Fitting a helical minibinder to a bacterial DUF4440 domain

This site on a bacterial DUF4440 domain-containing protein mixes exposed hydrophobic side chains with charged and polar ones, spread over a helix, loops and strands. A binder has to cover the greasy parts without burying charges that lack a partner. The structures and binding effects here are all computed, and only experiments could confirm them.

Target: MRATIATVFTCVIAAFSATTASSQQLSPDQQEVWEFIESCQGRWGSEEWFDCFHEDFAGWLYTDLVPRTKDGERKFSRALFETTETRVQDLRPIAIRVHGDTAVAHYYLQTVVRGQDGQDIEERVRFTDVLIKENGLWRWIADHGGPVIVK

Starting binder: MSFREVVKDTLSDEEIDELEEYFDKQVKKNGIDKETADRLLSALLEALKQIPNLTVNEIKSAIYFLVAFAKHGGDIQFGIANWRRRIRLRRRR

The predicted pose of the binder on its target:
Amino acid sequence: MRATIATVFTCVIAAFSATTASSQQLSPDQQEVWEFIESCQGRWGSEEWFDCFHEDFAGWLYTDLVPRTKDGERKFSRALFETTETRVQDLRPIAIRVHGDTAVAHYYLQTVVRGQDGQDIEERVRFTDVLIKENGLWRWIADHGGPVIVK
Amino acid sequence: MSFREVVKDTLSDEEIDELEEYFDKQVKKNGIDKETADRLLSALLEALKQIPNLTVNEIKSAIYFLVAFAKHGGDIQFGIANWRRRIRLRRRR
């Protein structure tokens, strides 16, 4: 959400909303990438989720035998939208590298997933995303993610 | 082969009847044609042989997701492999 709707008299409010460790640790380019990722993660459960993906996307979760395309992402995610309810509990940047119009972002995602039996399951996942910027717009071109495994 | 033959050592006759009815209901509700339903059931039963002590709810969740995945044109073997890995991960917690 942009704080720019606020009048000049609310500059203090915008400053309060931006004092997290992630805003202090990210350059402007890194913050732009992270805001894109946050925005996309908030679209999970709707067809707007797919607008985050480049048409040339190829992602490869550890459970996938081969990389999935954007079309494969649609098939998989539409089934999940229909069969689960997901709530994000934590979305935390770990390392973001920006080189021109290319970015690599490493982050944690923690969710609570409710399935058909009404039981909540907590899932913790590590993601690495590769993103490209075209015409001023970031899009996902690849990802890899898997569970946080604690031995 | 039936759900009964695969899970008879861990589930009651009533639970097995419930699963068979649930599978048929989900297939009909989602408009899955007979060929696809037969392939899905066959693949599901083979996967169930490989995971010990599955509960009724775990099997229902598999049916629920896999029928929806097949409805959206998903590859049945891909869906089952993904589901098996998710179950293994959840049981380690």

The binder faces the site with its fourth and fifth helices. The first mutant is G74N, in the loop between them, where glycine only grazes target K75. Its predicted affinity is higher than that of the start, making it the current lead. The binder shifts, and N74 rests against target K75 and hydrogen-bonds to the backbone of K75 and F76. A side chain here may help seat the loop.

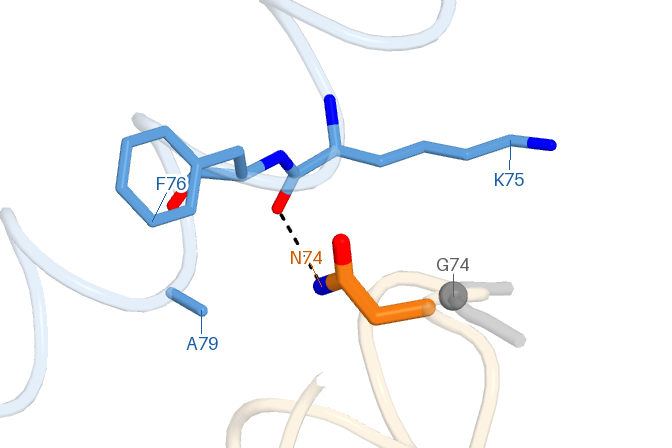
G74N beside target K75, F76 and A79, with the old side chain gray, the new one orange and target residues blue. Here and below, any dashes link polar atoms that lie close in one sampled model; some don't hold up in repeat predictions, and the text doesn't count them.

Next comes S61R/F69Y/L89N. S61 brushes target Q116 and D117, F69 lies on F76, A79 and L80, and L89 on I121 and E123. The prediction is severe impairment, with no reliable docking arrangement. Adding polarity at two hydrophobic contacts could be responsible, as could the bulky arginine.

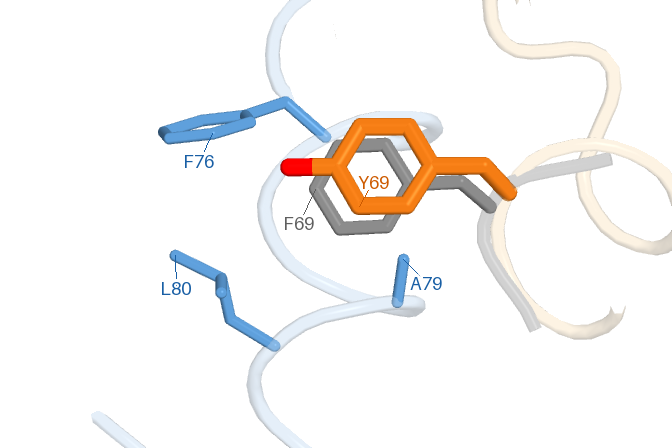
F69Y overlaid on the earlier pose, with target F76, A79 and L80.

In A68Q/H72K/R86I, A68 skims target A79, E82 and T83, H72 contacts R78 and A79 and hydrogen-bonds to E82, and R86 forms a salt bridge with E123. If we introduce these replacements, we expect much looser binding. The model cannot place the binder convincingly, perhaps because the partners of both target glutamates are altered.

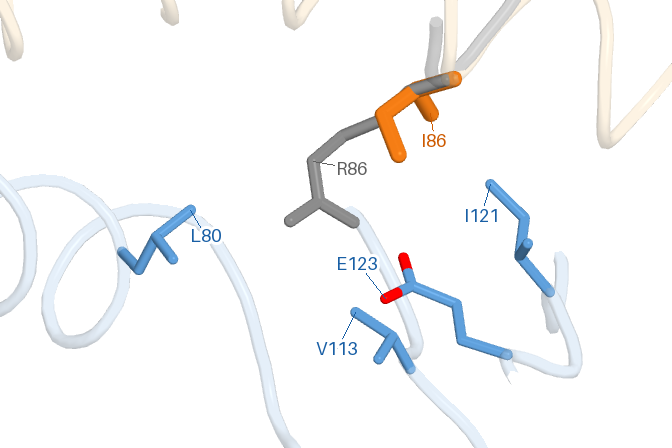
R86I overlaid on the earlier pose, with target L80, V113, I121 and E123.

A68V/N74I enlarges that same alanine and replaces the asparagine bonded to the target backbone. In a word, the predicted binding is worse. V68 meets target E82 and T83, while I74 touches K75 and F76 without hydrogen bonds. Branched side chains may fit one or both positions poorly.

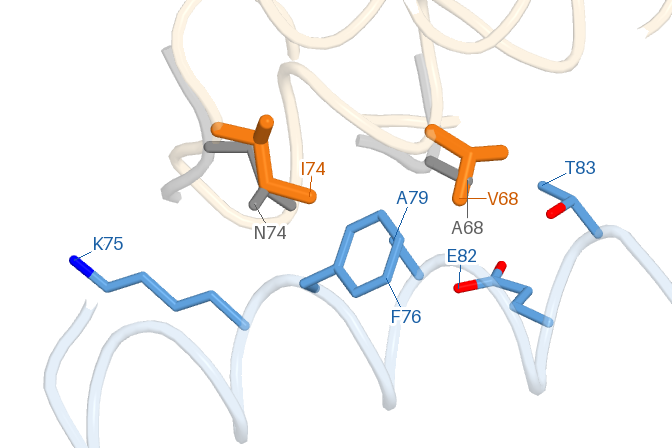
N74I and A68V with target K75, F76, A79, E82 and T83.

A68E/R86M revisits the alanine near target E82 and the arginine paired with target E123. With these replacements, the binder is predicted to hold far less firmly, and finds no dependable placement. Adding an acid and removing a base plausibly suits these acidic neighbors badly.

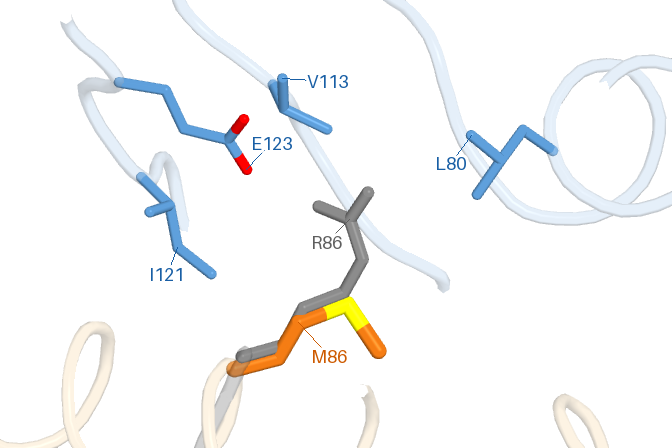
R86M overlaid on the earlier pose, with target L80, V113, I121 and E123.

S61Q/R85L/L89N changes the serine near target Q116 and D117, the leucine on I121 and E123, and an arginine that hydrogen-bonds to Y62 and pairs with E123. Modelled binding appears diminished. Q61 reaches target D117, L85 lies on Y62 and T63, and N89 makes no lasting contact. The lost polar bonds and the lost leucine packing are both suspects.

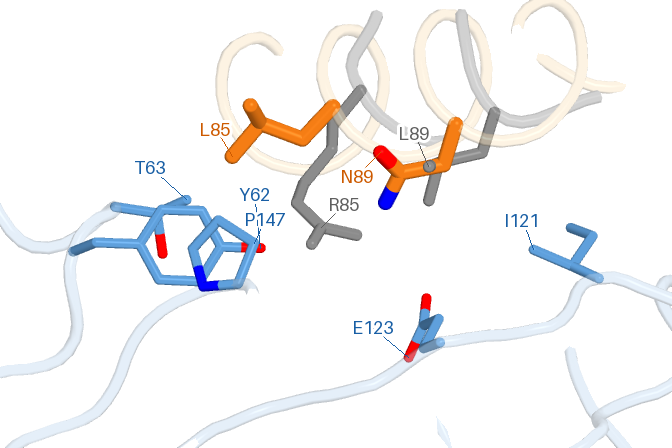
R85L and L89N with target Y62, T63, I121, E123 and P147.

Y64H replaces a tyrosine resting on target T83 and Q116. This mutant's computed affinity is lower than the current lead's. H64 keeps those neighbors and adds a hydrogen bond to Q116, but binder F65 leaves target L80 and binder R86 loses its salt bridge. The local gain apparently fails to cover the losses elsewhere.

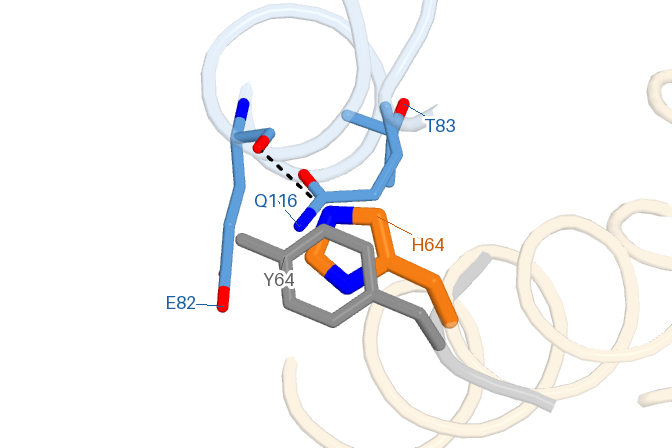
Y64H with target E82, T83 and Q116.

Y64W/R86N changes that tyrosine on target T83 and Q116 together with the arginine paired with E123. The model points to a large impairment and gives no trustworthy complex. The larger ring may crowd the site, or the arginine may be missed.

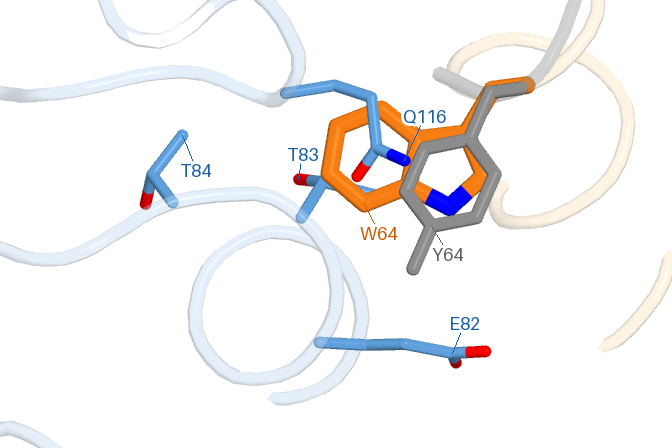
Y64W overlaid on the earlier pose, with target E82, T83, T84 and Q116.

F78S/A81I alters the fifth helix, where F78 touches target F76 and A81 has no regular partner. Here we expect tighter binding, and this becomes the current lead. S78 makes no consistent contact, but I81 reaches target T63 and L65, while binder N82 hydrogen-bonds to T63 and meets F76. Moving bulk along the helix may improve the fit against this target loop, even though binder R86 loses its salt bridge.

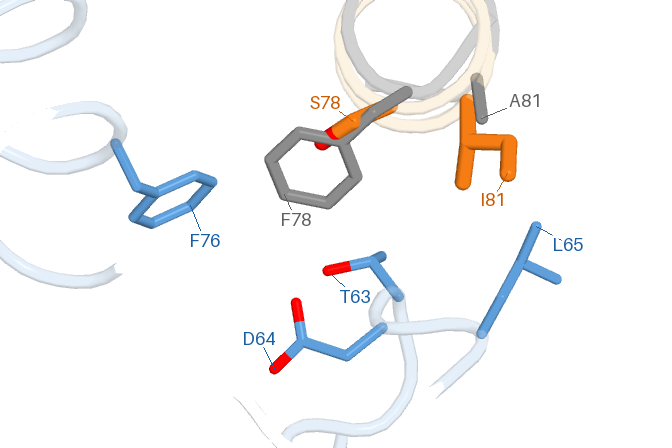
F78S and A81I with target T63, D64, L65 and F76.

Y22L is in the second helix, where the tyrosine has no persistent target contact. The computed verdict is much worse. Leucine makes none either, yet binder Y64 leaves target T83 and binder N82 loses its bond to T63. Direct contacts do not explain this; the tyrosine may support the binder's fold.

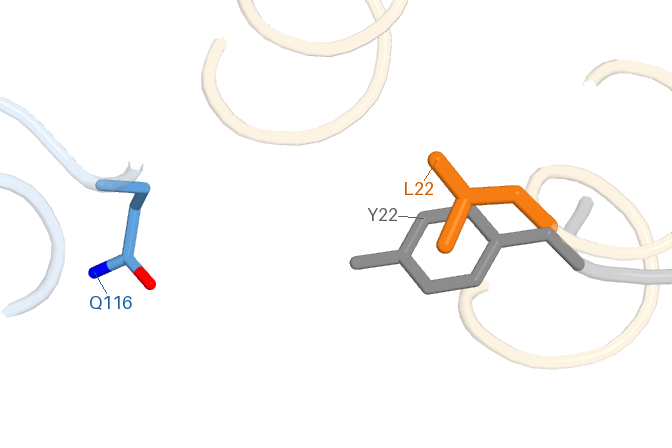
Y22L with target Q116.

In N57K/N82K/R90A, N57 has no stable partner, N82 engages target T63 and F76, and R90 pairs with D117 and contacts Q119 and I121. The binder is predicted to hold more firmly, so this mutant is now the current lead. K57 meets target D117, K82 stretches across T63, F76 and L80, and A90 still touches I121. Binder S78 also gains a hydrogen bond to the target T63 backbone. Lysine's long aliphatic stem may suit the hydrophobic patch, though the three effects cannot be separated.

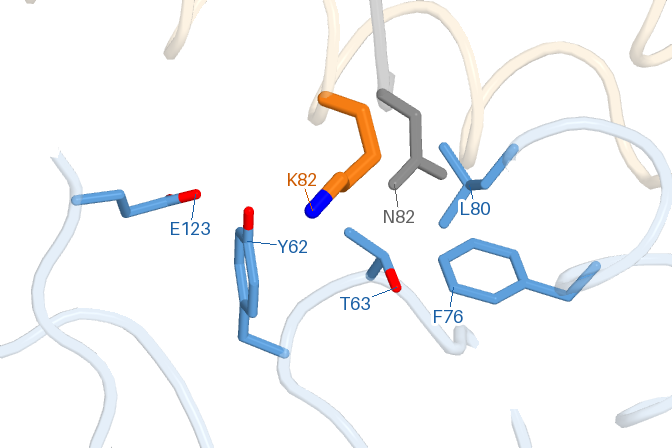
N82K with target Y62, T63, F76, L80 and E123.

N74A removes the amide bonded to the backbone of target K75 and F76. Predicted binding appears essentially unaffected, and the current lead stays. A74 still touches target K75, which suggests that those hydrogen bonds are dispensable here and a small side chain suffices.

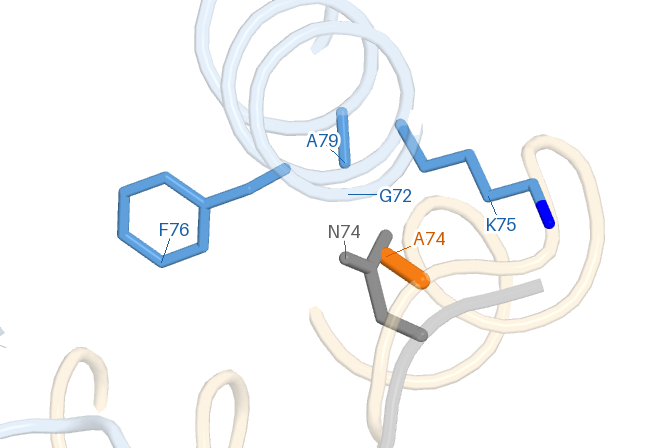
N74A with target G72, K75, F76 and A79.

F65R/N74R/R85D changes that asparagine, a phenylalanine on target L80 and T83, and the arginine now against Y62 and P147. Computed affinity falls far below the current lead's, with no credible binding mode. Charge against target L80, or an acid near E123, could each be costly.

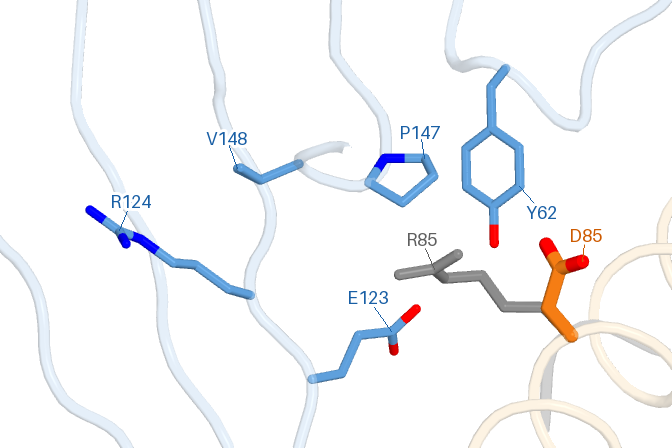
R85D overlaid on the earlier pose, with target Y62, E123, R124, P147 and V148.

S61A/Y64V/N74A replaces the serine grazing target Q116, the tyrosine on T83 and Q116, and the backbone-bonded asparagine. The model indicates an improvement, giving a new current lead. A61 contacts target Q116 and D117, V64 keeps Q116, A74 keeps K75, and binder A68 settles onto A79. Since N74A alone is neutral, the gain probably comes from position 61, 64 or both, where compact nonpolar side chains may let the helix sit closer.

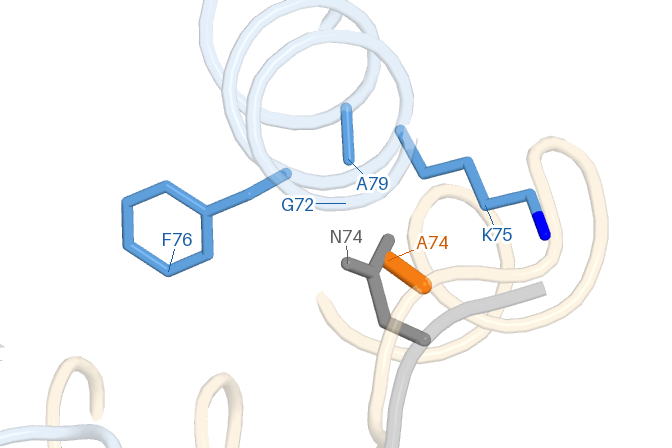
N74A with target G72, K75, F76 and A79.

In F69M/H72D/G73Y, F69 covers target F76, A79 and L80, H72 contacts R78 and A79 and bonds to E82, and G73 just reaches K75. We expect far looser binding, and no well-defined complex emerges. Aspartate may repel target E82, methionine lacks the flat ring, and tyrosine may strain the loop.

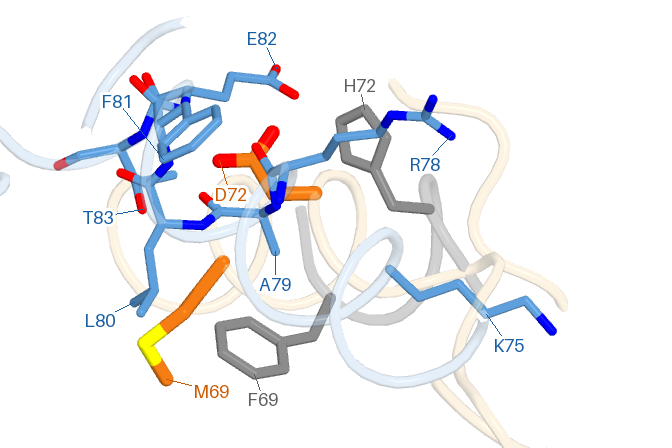
F69M and H72D overlaid on the earlier pose, with target K75, R78, A79, L80, F81, E82 and T83.

The best design overall is N57K/S61A/Y64V/G74A/F78S/A81I/N82K/R90A, predicted to bind far better than the start, with a confidently modelled interface.

Final binder: MSFREVVKDTLSDEEIDELEEYFDKQVKKNGIDKETADRLLSALLEALKQIPNLTVKEIKAAIVFLVAFAKHGADIQSGIIKWRRRIRLARRR

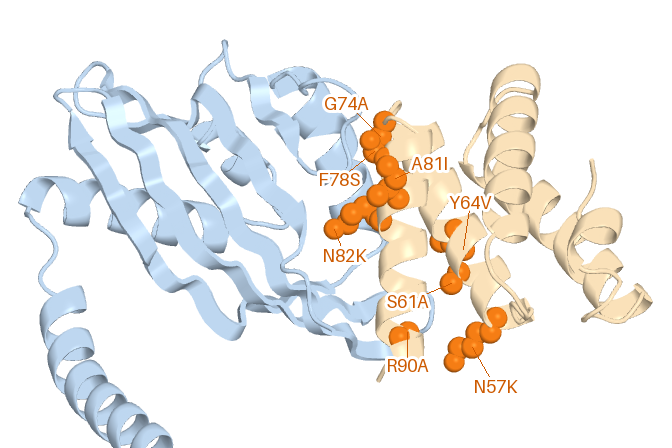
The final complex, with the target pale blue, the binder pale orange and side chains changed from the start as orange spheres.

The predictions favor covering target F76, A79 and L80 with the rings of binder F65 and F69 and the stem of K82. Hydrophobic I81 suits target Y62 and T63, and L89 suits I121. Around that core, they favor basic or hydrogen-bonding partners for the target's acids: binder K71 and H72 at E82, and K57 and R86 at D117. Binder R85 lies along target Y62 and P147, and S78 bonds to the T63 backbone. Compact side chains serve at binder positions 61, 64, 68 and 74.

They disfavor histidine at binder position 64 and leucine in place of Y22. More tentatively, because these replacements only occur in combinations, they argue against polar groups at binder positions 65, 69 and 89, acids facing the target's glutamates, and giving up H72, R85 or R86.